A minibinder at the surface of the methyltransferase RlmH

The target was RlmH from Solidesulfovibrio, an enzyme that methylates a pseudouridine in 23S ribosomal RNA. The site combined a largely nonpolar helical surface with loops whose backbone was open to hydrogen bonding.

Target sequence: MKPIRLYVIGAAKTPFFKDAAAHYLVALRRHLPAEEIVVRDGKAADAARRKDEEGKALLARLSPRDTVIVLDEHGRGLTSRELAAKVSACIEDPGRVPCFVIGGAYGLSQAVLDRADLTLSLCPGTLPHELARVVLYEQLYRAAAILAGAPYHH

The binder had 69 residues, with two helices joined by a loop.

Starting sequence: GSKSSLEEQIEDLRAMEREYSERFRDFRSRGYSEDDGDWSEEQAEEGLSTMIALLRDLIRFMEAKLKAQ

This is the structural model for those sequences.
Amino acid sequence: MKPIRLYVIGAAKTPFFKDAAAHYLVALRRHLPAEEIVVRDGKAADAARRKDEEGKALLARLSPRDTVIVLDEHGRGLTSRELAAKVSACIEDPGRVPCFVIGGAYGLSQAVLDRADLTLSLCPGTLPHELARVVLYEQLYRAAAILAGAPYHH
Amino acid sequence: GSKSSLEEQIEDLRAMEREYSERFRDFRSRGYSEDDGDWSEEQAEEGLSTMIALLRDLIRFMEAKLKAQ
């Protein structure tokens, strides 16, 4: 089984959010293989060029067969069971890799949004970048526990 | 991180938890609204309640970490 890929633009800087994200990533890995991949922040001073640099770097790592799920505040909400079903469908196809994408401080380029197979919202409203990572990993752990028929633990 | 940074993050999370709790209460009292975007009633209810629970857990973890310093 190919691992779930978790693309994060920018390294975690806040020790608590780094530790919280790591906690839920460990919990997720008990059920499903998962790999965190950090994409470097863009260097341009202009926000639009920075997003473009980050987007190009991200897209270069994706295969046309990958299922690309981007986090965006305007995306679609899913229940834990719906997220679990989406993950299950992706991992059942050996030629597909589910790729979750968390944008940098300025968000994601339009090219990345256009590539997305699903645009996911974790909650109504905008989440700080480092908190969004924690929330995604917790939600994926919750989905993996559903798929395994296991109880959710903190 | 510094102690003042951790305290600021706790305060930010508490403000968010209060905001989501208020949105959840409004949602429950008024019901589903088409103006809530691409969220079904079931999706919105679970999304808000799950976020509130997670924020409360994170606040408790951060408070414990702050107390241990």

All structures and binding effects here were model predictions, and experiments might show otherwise. Each mutant was made from the running best, initially the starting design, and compared with it.

The first mutant carried Glu46→Leu in the binder's second helix, where the glutamate had rested against target Thr79 and hydrogen-bonded to the backbone of Ser80. After the replacement, the binder was predicted to hold the target far more loosely than the running best. It could not be placed reliably, perhaps because a leucine side chain cannot supply that hydrogen bond.

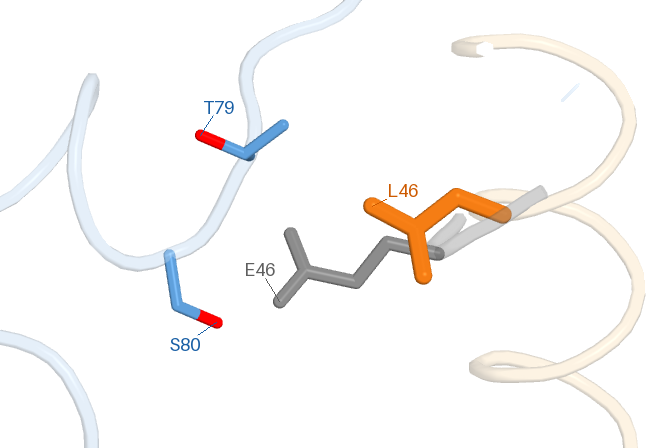
Glu46→Leu beside target Thr79 and Ser80, with the old side chain gray, the new one orange and target residues blue. Dashes in these pictures mark polar contacts in a single prediction; only those that persist from model to model count as bonds in the text.

Met62→Pro altered a residue late in the second helix that lay against target Phe16. The prediction was a probable wash. Proline kept that contact, while binder Leu13 reached target Phe16 and binder Phe61 met target Asp19 and Ala20. These gains may have offset proline's usual cost in a helix. Ties were not carried forward.

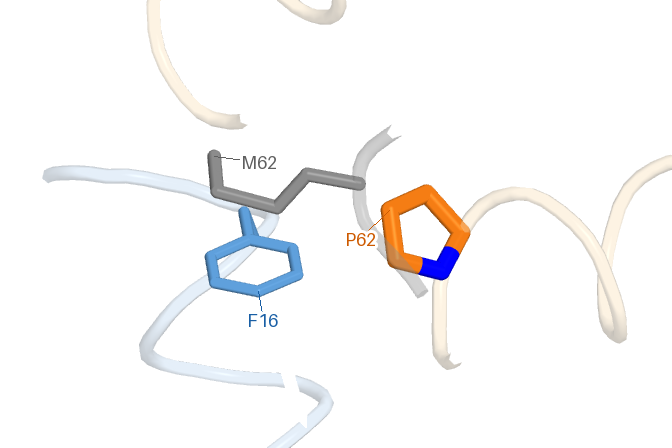
Met62→Pro beside target Phe16.

Met62→Lys replaced the same neighbor of target Phe16. This binder was computed to underperform the running best by a wide margin. No dependable pose emerged; a charged group was probably ill suited to the nonpolar surroundings.

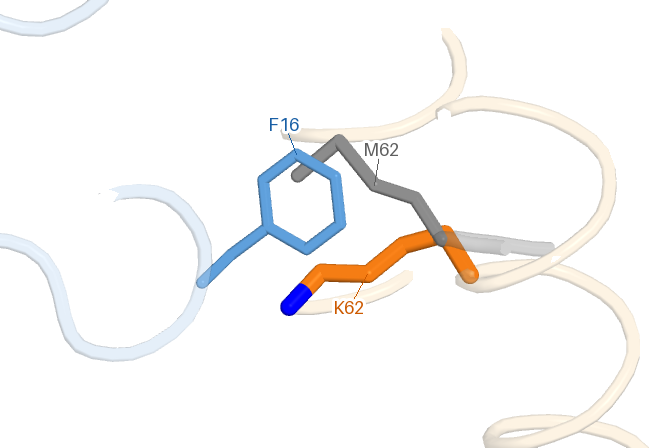
Met62→Lys beside target Phe16.

Leu6→Ala, in the first helix, came with Asp38→Gly, in the loop. The leucine had no lasting target contact, and the aspartate only grazed the target loop from His74 to Gly77. Against the running best, predicted binding was a tie. Binder Ala6 met target Phe16, and the glycine formed a backbone hydrogen bond with target Gly77. Gains elsewhere came with losses, including binder Glu42's contact with target Thr79, and these may have cancelled.

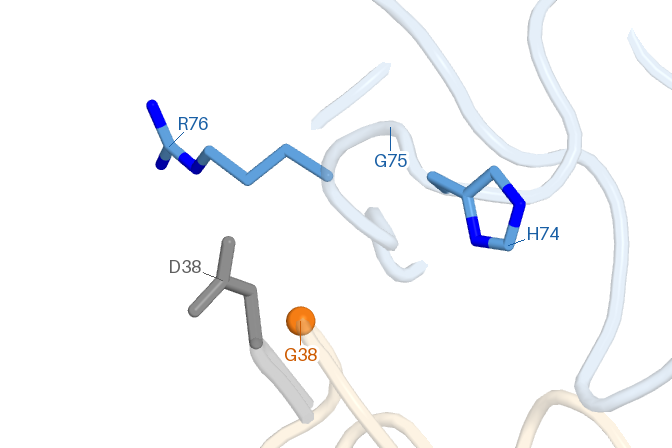
Asp38→Gly beside target His74, Gly75 and Arg76.

Trp39→Phe was paired with Leu54→Ala. The loop tryptophan had covered target Gly77 and Ser121 through Pro124, and the second-helix leucine had touched target Tyr24, Val135 and Glu138. What the pair produced in the model was essentially unaltered binding. Phenylalanine kept the tryptophan's partners, whereas alanine scarcely reached target Val135. New packing, such as binder Leu55 against target Leu131, may have compensated.

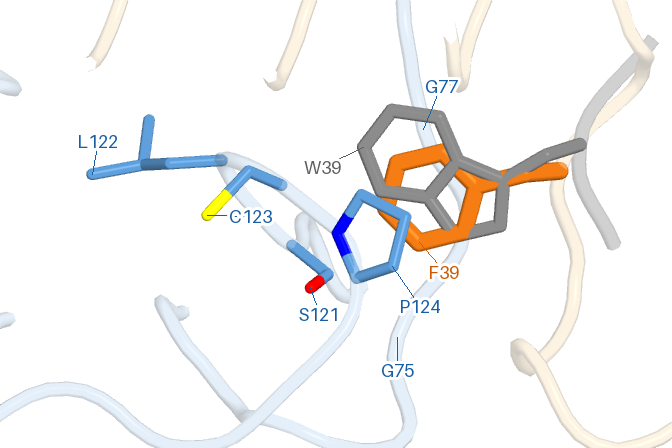
Trp39→Phe beside target Gly75, Gly77 and Ser121 through Pro124.

Asp38→Gly was next combined with Glu42→Gly. The aspartate had skimmed target His74 through Gly77, and the second-helix glutamate had leaned on target Thr79. Together they pushed predicted binding downward. Binder Gly38 again bonded to the backbone of target Gly77, but Gly42 made no stable contact, and binder Gln43 lost target Leu78. Lost packing and a more flexible helix were plausible causes, although Glu42→Gly was not tested alone.

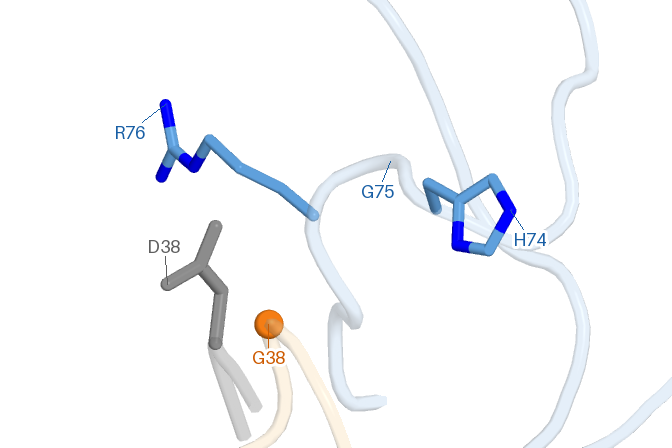
Asp38→Gly near target His74, Gly75 and Arg76.

Asp36→Phe changed a loop residue with no persistent target contact. After this replacement, the binder was expected to hold on more tightly than the running best. The ring settled against target Pro124, although binder Gln43 lost its packing on target Glu82. Aromatic rings pair well with proline, which probably explained the gain. This mutant became the running best.

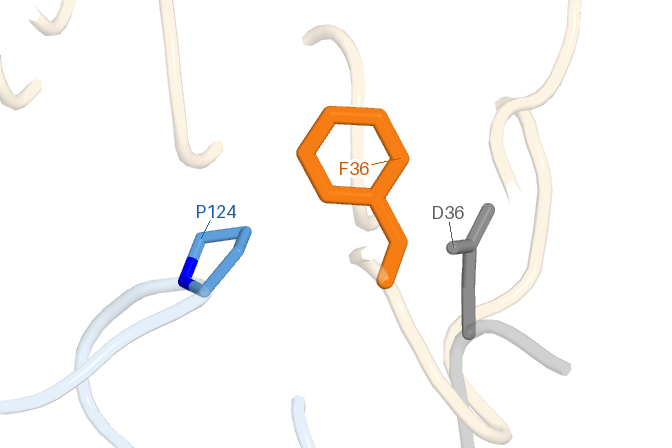
Asp36→Phe beside target Pro124.

Leu54→Val and Leu55→Asn changed neighbors in the second helix. The former leucine had sat against target Tyr24, Val135 and Glu138, and the latter had brushed target Leu131. The computed verdict was a probable impairment, and a large one. The binder had no reliable pose. Both new residues favor helices less than leucine, and asparagine is polar, but their effects could not be separated.

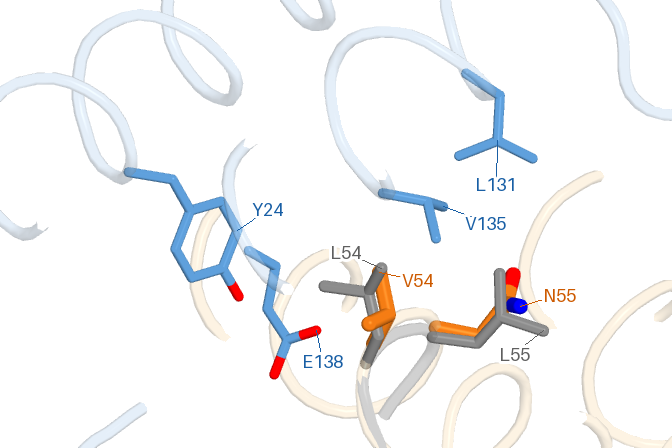
Leu54→Val and Leu55→Asn beside target Tyr24, Leu131, Val135 and Glu138.

Leu58→Phe replaced a second-helix residue lying against target Phe16 and Val134. This binder fell far short of the running best in predicted binding. Its placement was uncertain, possibly because the rigid ring was too bulky for the space leucine had filled.

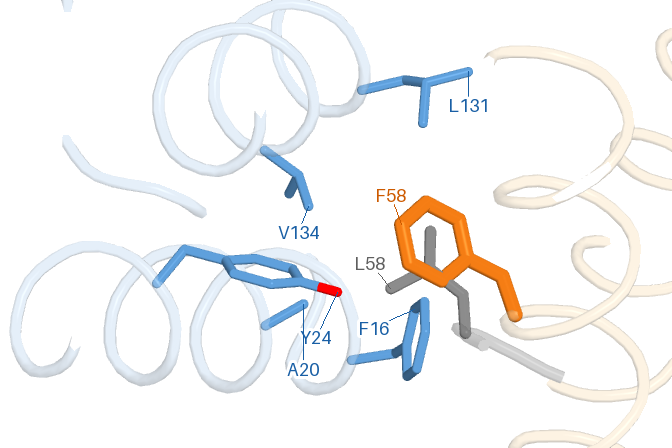
Leu58→Phe among target Phe16, Ala20, Tyr24, Leu131 and Val134.

Glu42→Asp and Leu54→Met altered the contacts with target Thr79 and with target Tyr24, Val135 and Glu138, respectively. The modelled advantage lay heavily with the running best. No trustworthy pose was available to explain it. Aspartate's shorter reach or methionine's different shape could have been responsible.

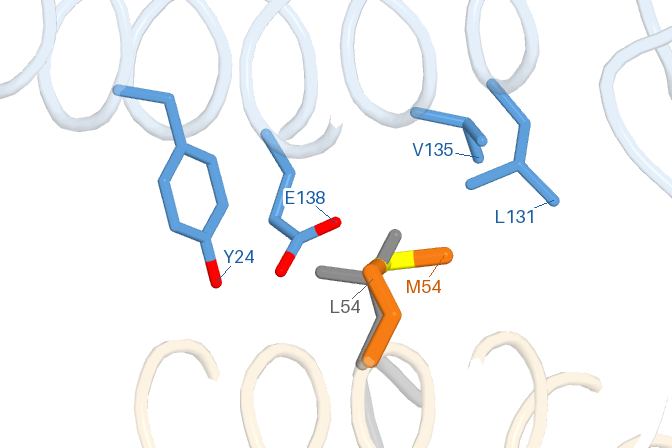
Leu54→Met beside target Tyr24, Leu131, Val135 and Glu138.

Thr50→Asn changed a second-helix residue in faint contact with target Gln139 and Arg142. What it produced was tighter predicted binding. Asparagine hydrogen-bonded to target Ser80 and lay against Arg142, its amide apparently reaching polar partners that threonine could not. It joined Phe36 in the running best.

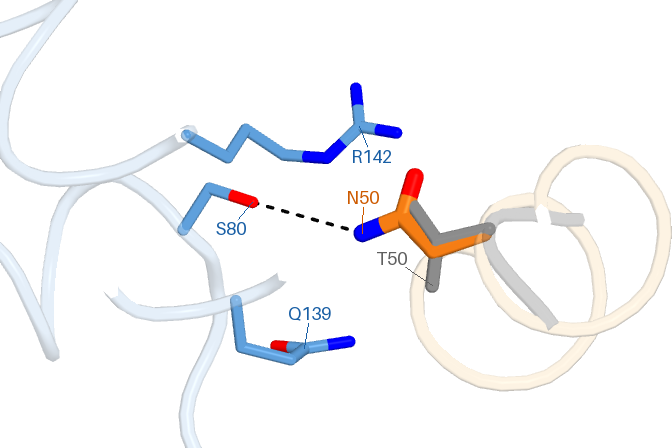
Thr50→Asn beside target Ser80, Gln139 and Arg142.

Trp39→Tyr came with Gly47→Ser. The tryptophan had covered target Gly77 and Ser121 through Pro124, while the second-helix glycine had just reached target Pro124. The pair pushed computed binding upward. Tyrosine retained most of the packing and hydrogen-bonded to target Ser121 and the backbone of Ser121 and Cys123. The new serine lightly touched target Leu122 through Pro124, and binder Asp38 engaged target Arg76 and Gly77. Tyrosine's hydroxyl offered a plausible explanation, but neither replacement was isolated. Both were carried forward.

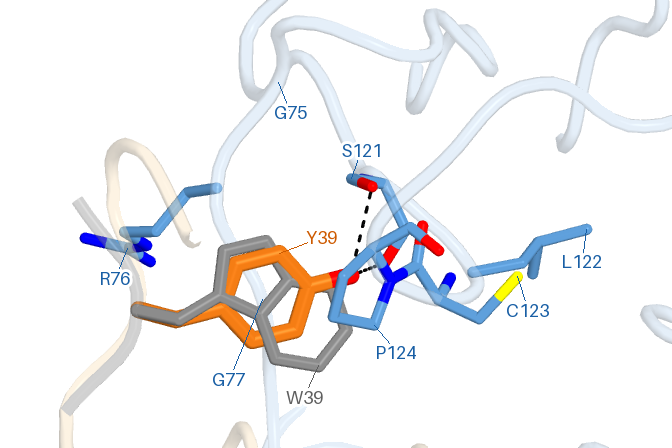
Trp39→Tyr beside target Gly75 through Gly77 and Ser121 through Pro124.

Gln9→Ser shortened a first-helix residue that had grazed target Thr14 and Phe16. Afterward, the binder was predicted to hold on about as tightly as the running best. Serine found no regular partner, suggesting that the glutamine had contributed little.

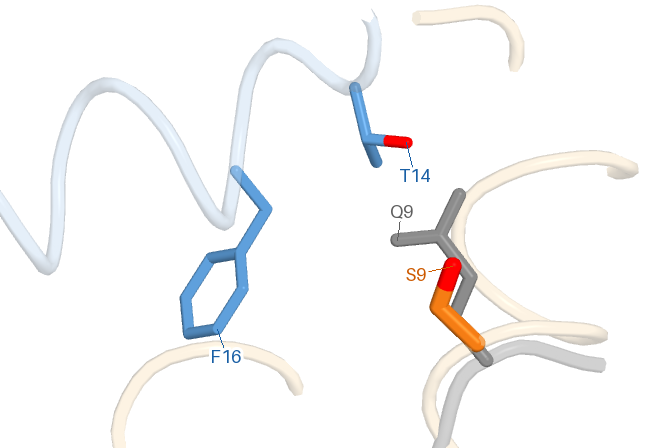
Gln9→Ser beside target Thr14 and Phe16.

Asp38→Gly was then made alone. By now the aspartate rested on target Arg76 and shared a backbone hydrogen bond with target Gly77. The model indicated a probable wash. Glycine lost the packing but kept the bond, which needs no side chain. This cast further suspicion on Glu42→Gly in the earlier pair, although the background differed.

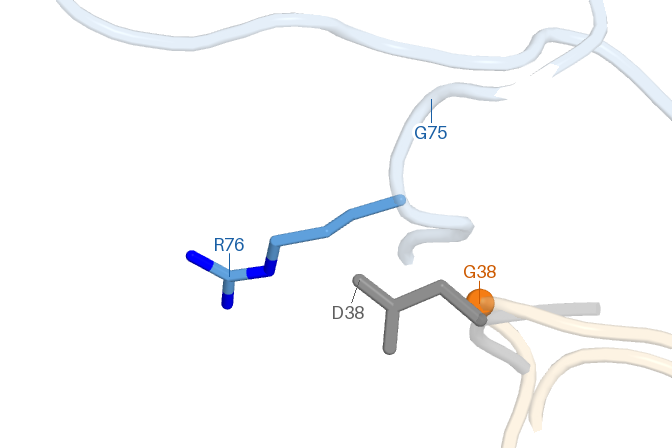
Asp38→Gly beside target Gly75 and Arg76.

Met51→Ala changed a second-helix residue touching target Cys123, Leu127 and Val135. This binder was predicted to underperform the running best severely. Alanine reached only target Cys123. Despite new contacts from binder Tyr20 and Ser47, the shortening probably left a costly hydrophobic cavity.

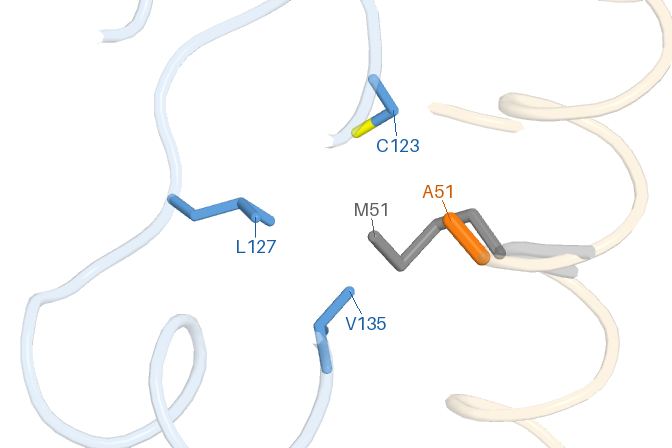
Met51→Ala beside target Cys123, Leu127 and Val135.

Asp57→Ser replaced a second-helix residue that had touched and hydrogen-bonded to target His154. Against the running best, computed binding was a tie. Serine merely brushed target Tyr24. The lost bond, made to the target's terminal residue, may have been too mobile to matter.

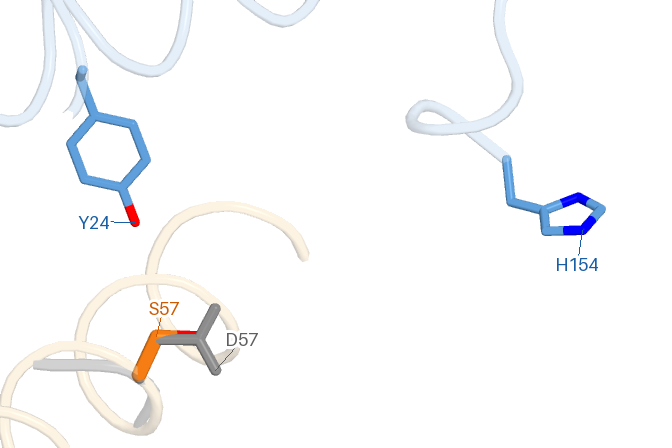
Asp57→Ser beside target Tyr24 and His154.

Asp38→Asn was combined with Met62→Ala. The aspartate had engaged target Arg76 and Gly77, and the methionine target Phe16. What the pair produced was tighter modelled binding. Asparagine gave up the packing on target Arg76, kept the Gly77 bond and added one to the backbone of His74. Alanine still touched target Phe16, now joined by binder Leu6 and Leu13, while binder Phe61 reached target His23. The new bond, the repacking or both may have helped, and both replacements were kept.

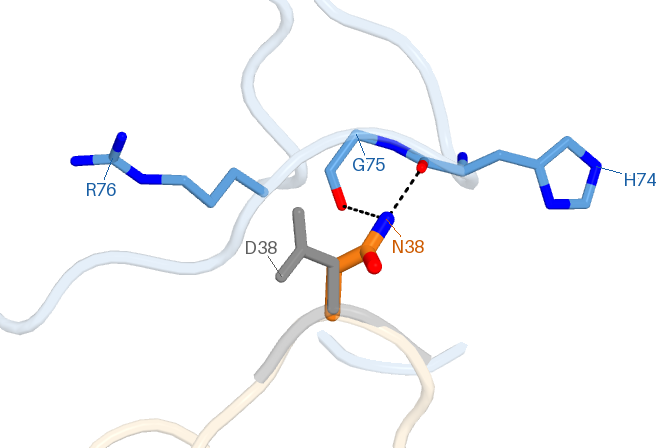
Asp38→Asn beside target His74, Gly75 and Arg76.

That mutant was the best overall, carrying Asp36→Phe, Asp38→Asn, Trp39→Tyr, Gly47→Ser, Thr50→Asn and Met62→Ala. It was predicted to bind far better than the starting design, with a confidently modelled interface.

Final sequence: GSKSSLEEQIEDLRAMEREYSERFRDFRSRGYSEDFGNYSEEQAEESLSNMIALLRDLIRFAEAKLKAQ

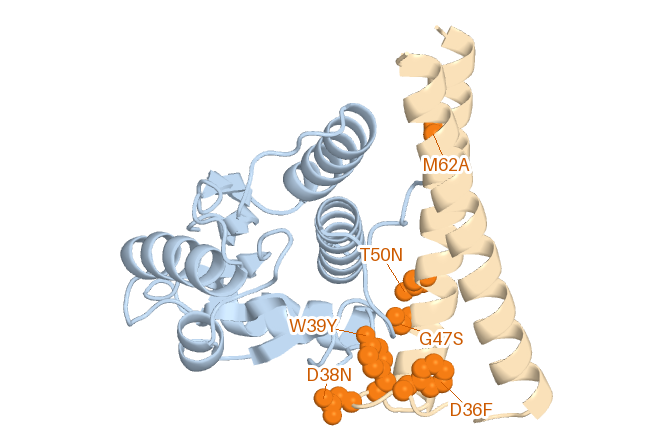
The final complex, with the target pale blue, the binder pale orange and side chains that differ from the start as orange spheres.

The predictions favored a nonpolar center on the binder's second helix: a long side chain such as Met51 against target Cys123, Leu127 and Val135, and leucine at binder position 58 against target Phe16 and Val134. Leucine remained the safest choice at binder position 54, though alanine was tolerated in one pair. Toward the target's loops, they favored aromatic rings at binder positions 36 and 39 around target Pro124, and polar binder residues Glu46 and Asn50 bonding to target Ser80. The favored design also bonded to the target's loop backbone through binder Asn38, Tyr39, Gln43 and Ser47. Binder positions 9 and 57 tolerated serine, and position 62 accepted smaller nonpolar residues.

The changes to avoid in the binder, according to the predictions, were leucine at 46, truncation at 51, an aromatic ring at 58 and lysine at 62. Paired replacements that removed Glu42, or put valine and asparagine at 54 and 55, were also disfavored.